# Side-chain substitutions in a nanobody designed against a DUF3310 domain protein

The site on this DUF3310 domain-containing protein from Hyphomicrobiales posed a problem of mixed chemistry. Its helices and adjoining loops presented leucine, valine, methionine and proline beside histidine, tyrosine and charges of both signs. A binder had to cover the nonpolar surface while accommodating polar groups that would otherwise pair with water. All structures and binding effects described here were computed, and would need experiments to confirm them.

Target sequence: MSNLRRDLMFQVFLHVNRELTDFQRAMLKKIVGPDATPETIRDAVVRIGQQIKLLSDAGWKPNREPGDQVLKPNHYDRLPMEPTYFLVESGGYHWCIENAFKYLCRFPWKNGIEDLGKSSRNLLMYQAYVAGDPSWSR

Starting nanobody (VHH) sequence: EVQLVESGGGLVQAGESLRLSCAASGSLSGVLYMGWYRQPPGKQREGVAAIMRDGAELYAESVKGRFAISKANAKNTVYLQMNSLRPEDTAVYYCKVRTYSARYWGQGTQVTVSS

This is the structural model for those sequences.
């Protein structure tokens, strides 16, 4: 019930953004999908950690554009429906979930494993928040 | 620009069907999807169904198997067939068109399902 507002928009997001990998789709479903729970978010943390190790062991690097092309790539989008746009249109997510979502979406084309680490850190902050830990934002 | 006009709403009993229509006027270039949203009494607007540019049909879980979205491209019209209606389907139903640059909303049509 709490996710009915977002259900269709998330399906649209996944459908339009064809370049999202199976890993990205699986993690995004665990954190913002209609069946997302604190338990699926905890599992996402575990799986992101496994992916970080796999990619690090393989020497994997993100495919980012070199230099500082100050280009607002409205017409040059790998994700035609931007993650920020989805989050604003859907609304109602905790700030940590929003950050984790954005980092998961961009890691193959920006900061790679560093973005995965930032995504996991935000999910851990969220878990502390829902557990009532007063130091969750630290 | 684009104007959207919904029709087909009304009062029906639970278990009955309704068919909503949304006629779009103007140039529909760059469409990502067309679809239906609804706002139940006292609640926030929620997505119901969308038909994507590539023809894929997407549904909210609560309406899968009961509602069917379709599009008549030559008529710039999108339809929502609503079967097995329930009191919780009561809402103002809005047509939406999303393009790369803009969103267009209809004015809404009331659907009321009595028990």
């Amino acid at each position: 019930m709490s996710n009915l507002r977002r259900d269709l928009m998330f399906q649209v997001f996944l459908h339009v953004n064809r370049e999202l990998t199976d890993f990205q789709r699986a993690m995004l479903k665990k954190i913002v999908g209609p069946d997302a729970t604190p338990e699926t978010i905890r599992d996402a943390v575990v799986r992101i950690g496994q992916q970080i190790k796999l990619l690090s062991d393989a020497g994997w690097k993100p495919n980012r554009e070199p230099g500082d092309q100050v280009l607002k790539p409205n017409h040059y989008d790998r994700l035609p429906m931007e993650p920020t746009y989805f989050l604003v249109e859907s609304g109602g997510y905790h700030w940590c979930i929003e950050n984790a979502f954005k980092y998961l979406c961009r890691f193959p084309w920006k900061n790679g494993i560093e973005d995965l680490g930032k995504s996991s850190r935000n999910l851990l902050m969220y878990q502390a928040y829902v557990a009532g830990d007063p130091s969750w934002s630290r | 620009e684009v104007q959207l006009v919904e029709s087909g709403g009304g009062l029906v009993q639970a278990g009955e069907s309704l068919r909503l229509s949304c006629a779009a006027s103007g140039s529909l270039s760059g469409v990502l999807y067309m679809g239906w949203y609804r706002q139940p009494p006292g609640k926030q607007r929620e997505g119901v169904a969308a038909i994507m540019r590539d023809g894929a049909e997407l549904y909210a879980e609560s309406v899968k198997g009961r509602f069917a979205i379709s599009k008549a491209n030559a008529k710039n019209t999108v339809y929502l067939q609503m079967n097995s209606l329930r009191p919780e389907d009561t809402a103002v139903y809005y047509c939406k068109v999303r393009t790369y640059s803009a969103r267009y909303w209809g004015q809404g049509t009331q659907v009321t399902v009595s028990s």

Residues were numbered sequentially along each chain, not by an antibody numbering scheme. In the starting model, the binder's CDR2 lay along the target helix bearing L8, Q11, V12 and H15 and reached R18 in a loop. CDR1 touched target V12, framework residues met target R5 and D7, and CDR3 engaged target Y85 and E89. Each trial modified the running best, initially the starting design.

## Trial 1: M52L and S101I

Binder M52, in CDR2, packed against target V12 and H15, whereas S101, in CDR3, had no persistent contact. Together, M52L and S101I left the nanobody a much weaker binder in the predictions, and neither was kept. No reliable pose emerged. Branched leucine may have fitted the helix less well than flexible methionine, but S101I could also have been responsible.

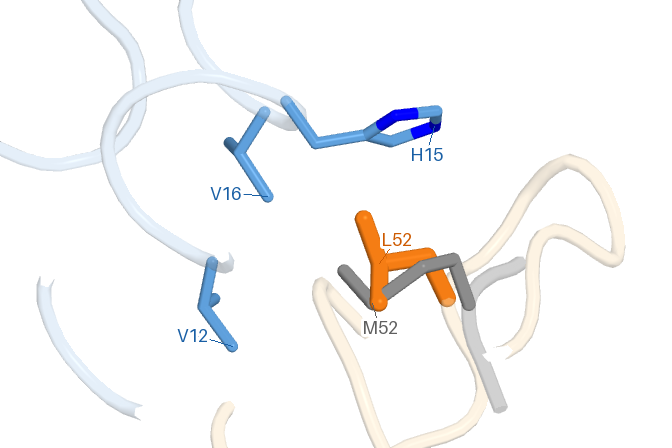
M52L beside target V12, H15 and V16, with the old side chain in gray, the new one in orange and target residues in blue. The close-ups each come from a single predicted structure, whose polar contacts are dashed; some don't hold up in repeat predictions, and the text doesn't count them.

## Trial 2: M52L and R98Q

M52L, at the contact with target V12 and H15, was next paired with R98Q in CDR3. Binder R98 had lain against target Y85 and hydrogen-bonded to it. Bearing these substitutions, the binder was predicted to bind less strongly, and the starting design remained the running best. The complex again could not be modelled with confidence. Leucine was common to both trials, which cast suspicion on it without isolating its effect.

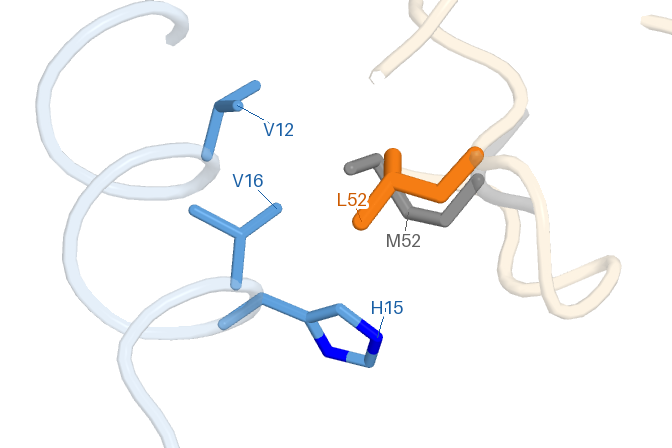
M52L with target V12, H15 and V16.

## Trial 3: R103D

R103D reversed a charge in CDR3, where the arginine had packed against target Y85 and E89 and formed a salt bridge with E89. Our calculations indicated that R103D strongly favored complex formation, and the variant became the running best.

Binder D103 packed against target Y85 and hydrogen-bonded to it, although it also sat near the like charge of E89. Elsewhere, binder K96 gained a hydrogen bond to Y85 as R98 lost its own, while binder L32 reached target P80 and framework Y37 reached target M9. The shorter side chain probably allowed a better fit across the interface, outweighing the lost salt bridge.

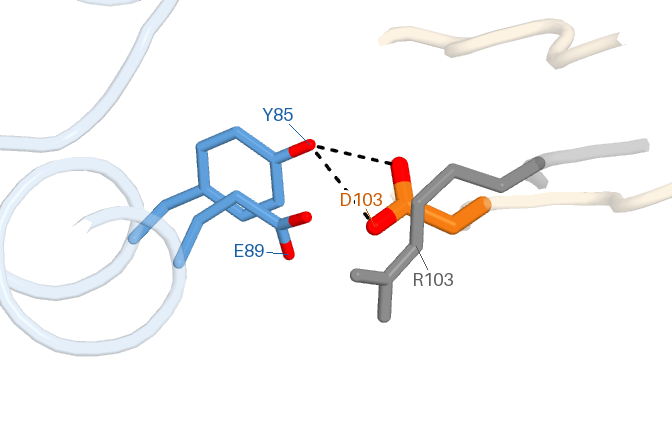
R103D with target Y85 and E89.

## Trial 4: Y33I

Binder Y33, in CDR1, rested on target V12 and M81, linking the two segments of the site. The Y33I form was predicted to grip the target far less tightly and was discarded. It had no dependable pose. Isoleucine was nonpolar but shorter than tyrosine, so the loss suggested that this position needed the reach or flat surface of the ring.

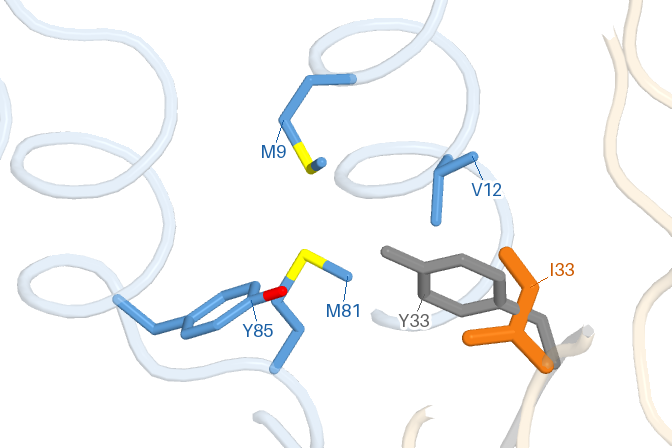
Y33I, superposed on the earlier design's pose, with target M9, V12, M81 and Y85.

## Trial 5: L32M and R53N

Binder L32, in CDR1, packed against target V16 and P80, while R53, in CDR2, made no lasting contact. L32M with R53N left the nanobody a stronger predicted binder, and both entered the running best. M32 retained the contacts of leucine and added target M81, whereas N53 stayed clear of the target. A longer, flexible chain plausibly filled this nonpolar patch better, although a contribution from R53N could not be excluded.

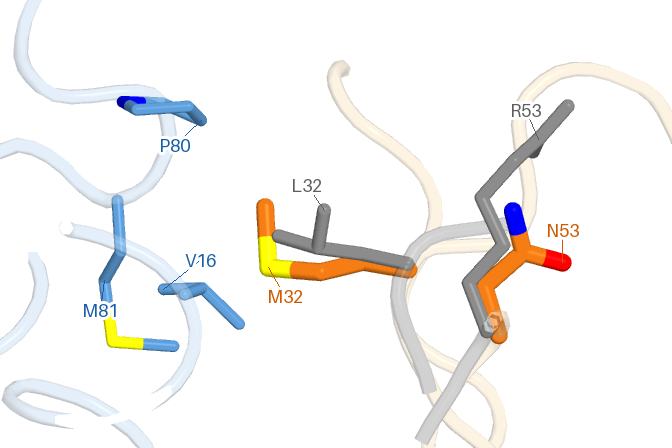
L32M and R53N, with target V16, P80 and M81.

## Trial 6: L58V and Y59F

In CDR2, binder L58 covered target Q11, V12 and H15, and Y59 made a backbone hydrogen bond to Q11. Bearing L58V and Y59F, the binder was computed to bind much less strongly, and the pair was dropped.

F59 preserved the backbone bond, but V58 touched L8 and Q11 and no longer reached V12 or H15. Binder Q44 lost target R5, and binder A50 lost target L8. New contacts from binder Y33, A56 and R98 to target M81, H15 and E82, respectively, evidently did not compensate. The shorter valine may have shifted the binder along the helix, though loss of the tyrosine hydroxyl could also have mattered.

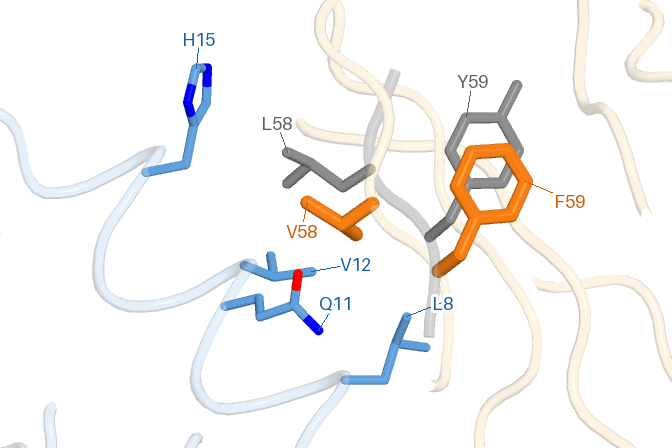
L58V and Y59F, with target L8, Q11, V12 and H15.

## Trial 7: K96F

Binder K96, in CDR3, hydrogen-bonded to target Y85. Our calculations indicated that K96F disfavored complex formation, so lysine was retained. F96 only grazed Y85, and binder Y100 lost its packing against target P80. Phenylalanine had no side-chain hydrogen-bond donor, and it also removed a positive charge that may have offset the neighboring acids, binder D103 and target E89.

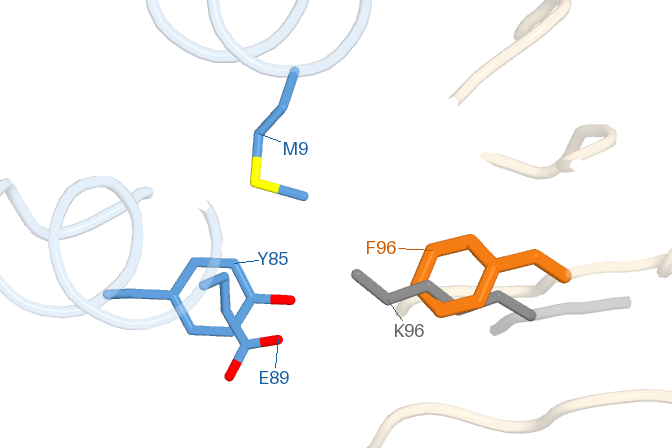
K96F with target M9, Y85 and E89.

## Trial 8: R98Y

In the running best, binder R98 packed against target Y85 without a hydrogen bond. The R98Y form was predicted to grip the target about as tightly, and the running best was unchanged. Y98 contacted both M81 and Y85 of the target. The position therefore appeared not to require a positive charge, and the added contact brought no clear benefit.

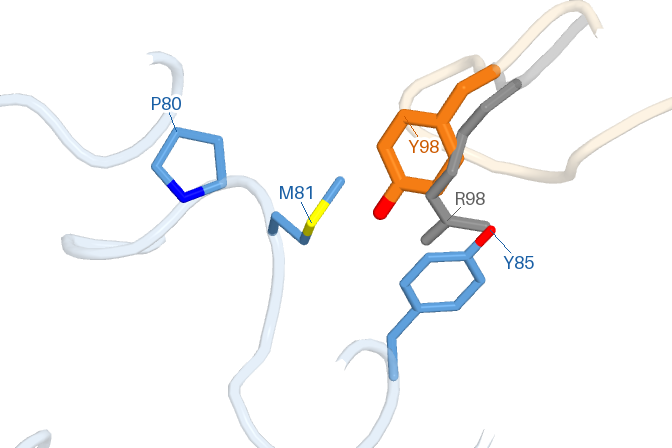
R98Y with target P80, M81 and Y85.

## Trial 9: M52T and R98K

Binder M52 lay on target V12 and H15, and binder R98 on target Y85. M52T with R98K left the nanobody a roughly equal binder in the calculations, and the pair was not adopted.

T52 kept only H15, while K98 packed against M81 as well as Y85. Binder L58 lost target H15, but binder A56 gained it and binder Y33 gained target M81. These gains and losses may have balanced. Methionine was thus not indispensable at position 52, at least alongside K98.

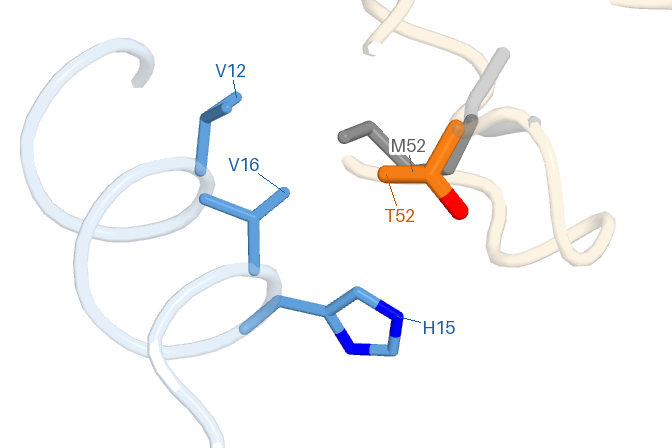
M52T with target V12, H15 and V16.

## Trial 10: M32Y and M52L

Binder M32 contacted target V16, P80 and M81, and binder M52 contacted target V12 and H15. Bearing M32Y and M52L, the binder was expected to bind far less strongly, and both methionines were kept.

Y32 retained only V16, and L52 only H15. Binder Y100 lost target P80, while binder A56 picked up target H15. A rigid ring may have been unable to follow the loop around P80 as methionine did, but its effect could not be separated from that of M52L.

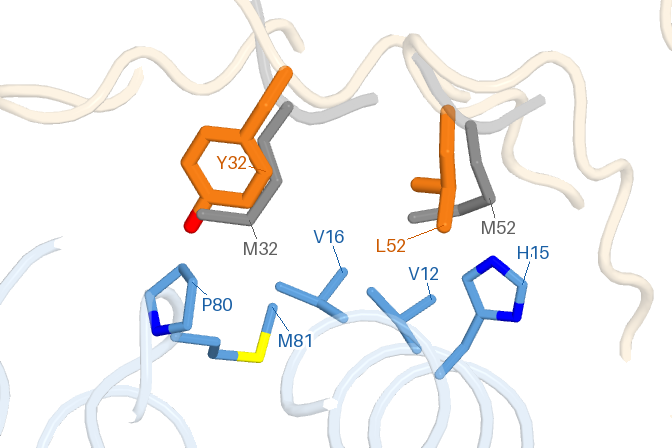
M32Y and M52L, with target V12, H15, V16, P80 and M81.

## Trial 11: E57L and R98K

Binder E57, in CDR2, had no consistent contact with the target, and binder R98 packed against target Y85. Our calculations indicated that E57L with R98K favored complex formation, and this variant became the running best.

K98 lay against both M81 and Y85, while L57 remained out of contact. The added M81 contact was an incomplete explanation, because it had also appeared in trials 8 and 9 without a net gain. E57L may have acted indirectly on CDR2, or M52T may have masked a benefit of lysine in trial 9.

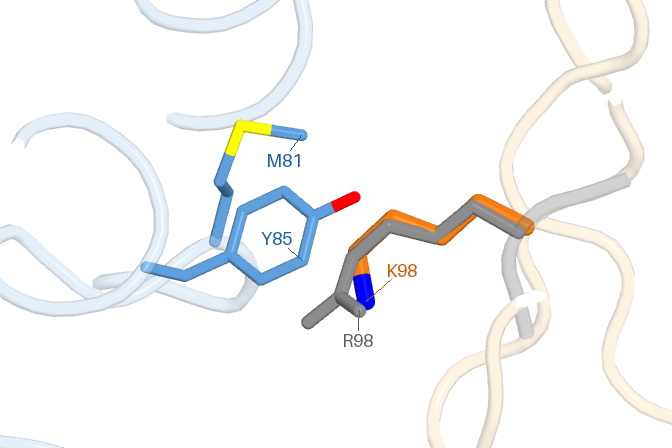
R98K with target M81 and Y85.

## Trial 12: A50P and Y59F

Binder A50, in CDR2, packed against target L8, and binder Y59 bonded through its backbone to target Q11. The form carrying A50P and Y59F was predicted to grip the target much less tightly and was set aside. Its position on the target was uncertain. Proline restricts the backbone and lacks an amide hydrogen, so it may have distorted CDR2, although Y59F had also been present in the weaker variant of trial 6.

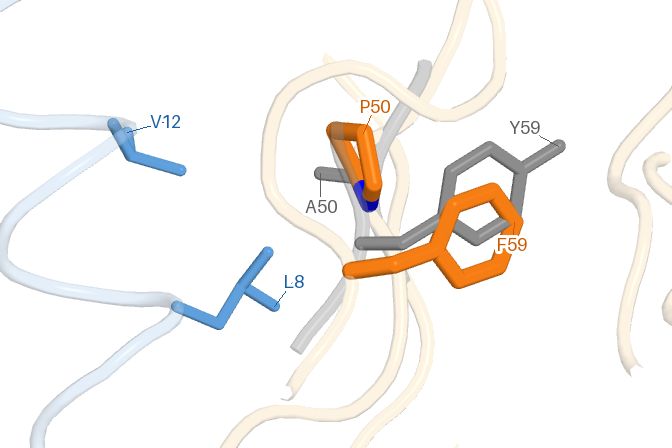
A50P and Y59F, superposed on the earlier design's pose, with target L8 and V12.

## Trial 13: D54S

Binder D54, in CDR2, packed against target H15, hydrogen-bonded to it and formed a salt bridge with target R18. D54S left the nanobody a far weaker predicted binder, and aspartate was retained. No trustworthy pose was obtained. Serine could still form hydrogen bonds but carried no charge, suggesting that a carboxylate serving both H15 and R18 anchored this end of the interface.

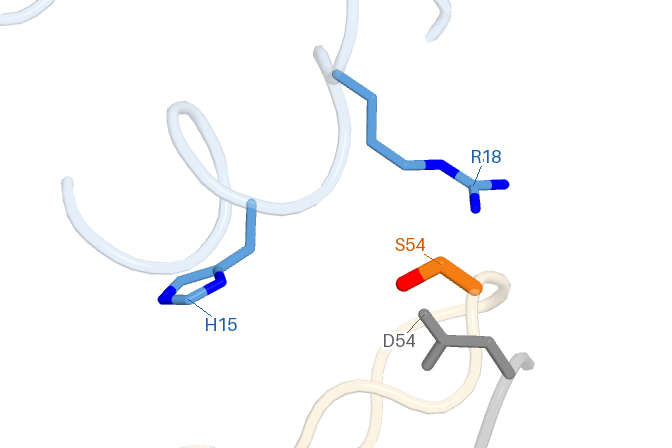
D54S with target H15 and R18.

## Trial 14: D54E and L58N

Binder D54 engaged target H15 and R18, and binder L58 covered target Q11, V12 and H15. Bearing D54E and L58N, the binder was computed to bind much less strongly, and neither was carried forward. The binding geometry was unresolved. Glutamate preserved the charge but may have overshot its partners, while asparagine would have placed a polar amide over nonpolar V12. Either could have accounted for the loss.

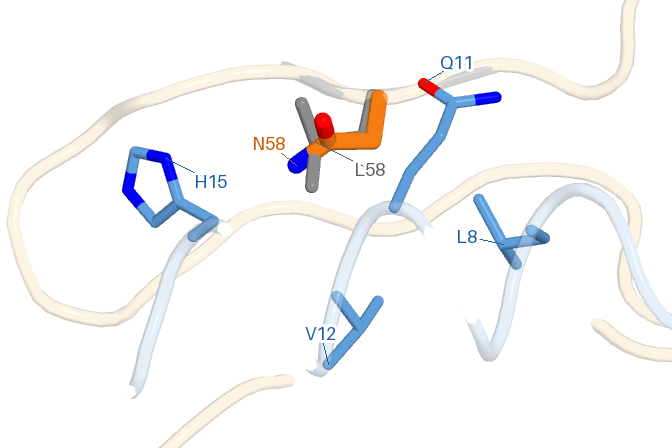
L58N, superposed on the earlier design's pose, with target L8, Q11, V12 and H15.

## Trial 15: M52L and K98N

Binder M52 packed against target V12 and H15, and binder K98 against target M81 and Y85. Our calculations indicated that M52L with K98N disfavored complex formation, so the running best stood.

L52 exchanged V12 for V16 while keeping H15, and N98 hydrogen-bonded to Y85 in place of lysine's packing contacts. Binder Y33 gained target M81, and binder A56 gained target H15. Loss of V12 alone did not explain the result, since the T52 variant had tolerated it. Leucine's shape or asparagine's shorter reach may have been responsible.

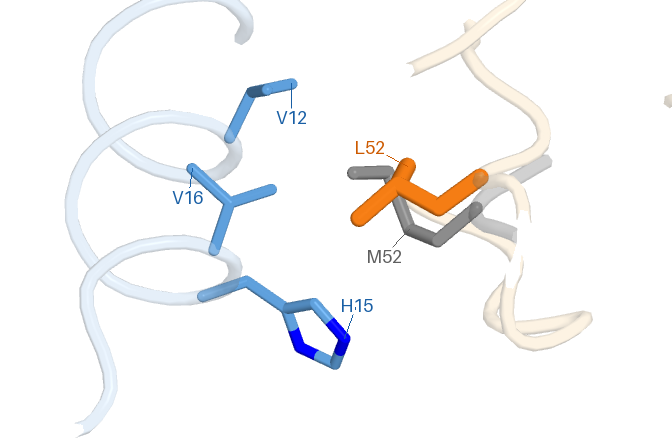
M52L with target V12, H15 and V16.

## Trial 16: A50G and Y59D

Binder A50 touched target L8, and the backbone of binder Y59 bonded to target Q11. The form carrying A50G and Y59D was predicted to grip the target far less tightly and was not kept. It could not be placed reliably on the target. Glycine removed the methyl group facing L8, and aspartate replaced an aromatic ring that may have supported CDR2, but the two effects were not distinguished.

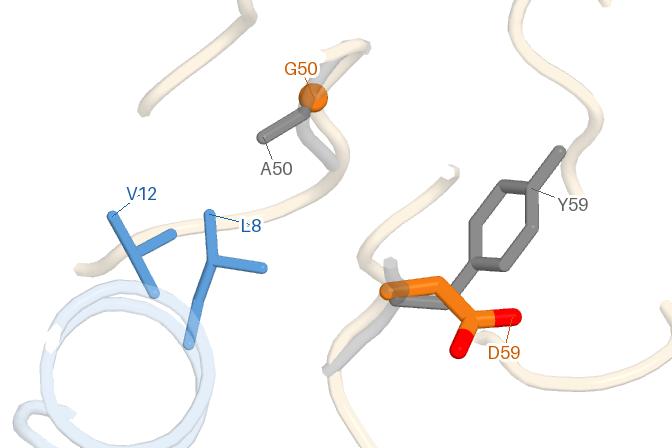
A50G and Y59D, superposed on the earlier design's pose, with target L8 and V12.

## The resulting design

The best design overall came from trial 11 and carried L32M, R53N, E57L, R98K and R103D. It was predicted to bind far more strongly than the starting design, with a confidently modelled interface.

Final nanobody sequence: EVQLVESGGGLVQAGESLRLSCAASGSLSGVMYMGWYRQPPGKQREGVAAIMNDGALLYAESVKGRFAISKANAKNTVYLQMNSLRPEDTAVYYCKVKTYSADYWGQGTQVTVSS

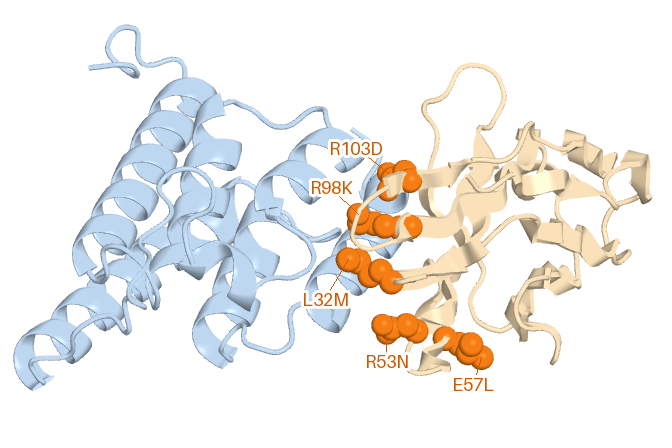
The whole final complex, with the target in pale blue, the binder in pale orange and side chains that differ from the start as orange spheres.

## What the predictions favored at this site

Along the target helix from L8 to V16, the predictions favored close nonpolar packing from binder Y33, A50, M52 and L58, capped by the carboxylate of binder D54 at target H15 and R18. Single substitutions gave the firmest support for keeping tyrosine at 33 and aspartate at 54. Binder Y59 and E61 added backbone hydrogen bonds to target Q11 and D7, while framework Y37 met target M9, and Q44 and E46 met target R5.

Around target P80 and M81, the preferred design used a flexible methionine at binder position 32, supported by Y100 and K98, although position 98 also tolerated arginine or tyrosine. Target Y85 was best served by hydrogen bonds from binder D103 and K96, and in the final model K96 also formed a salt bridge with target E89. The short acid at 103 was favored over arginine despite the nearby like charge.

The predictions argued directly against isoleucine at binder position 33, serine at 54 and phenylalanine at 96. Leucine at 52, tyrosine at 32, glutamate at 54 and every replacement tried at 50, 58 or 59 also appeared only in variants with weaker predicted binding, but always with a second substitution, so the case for avoiding each was less certain.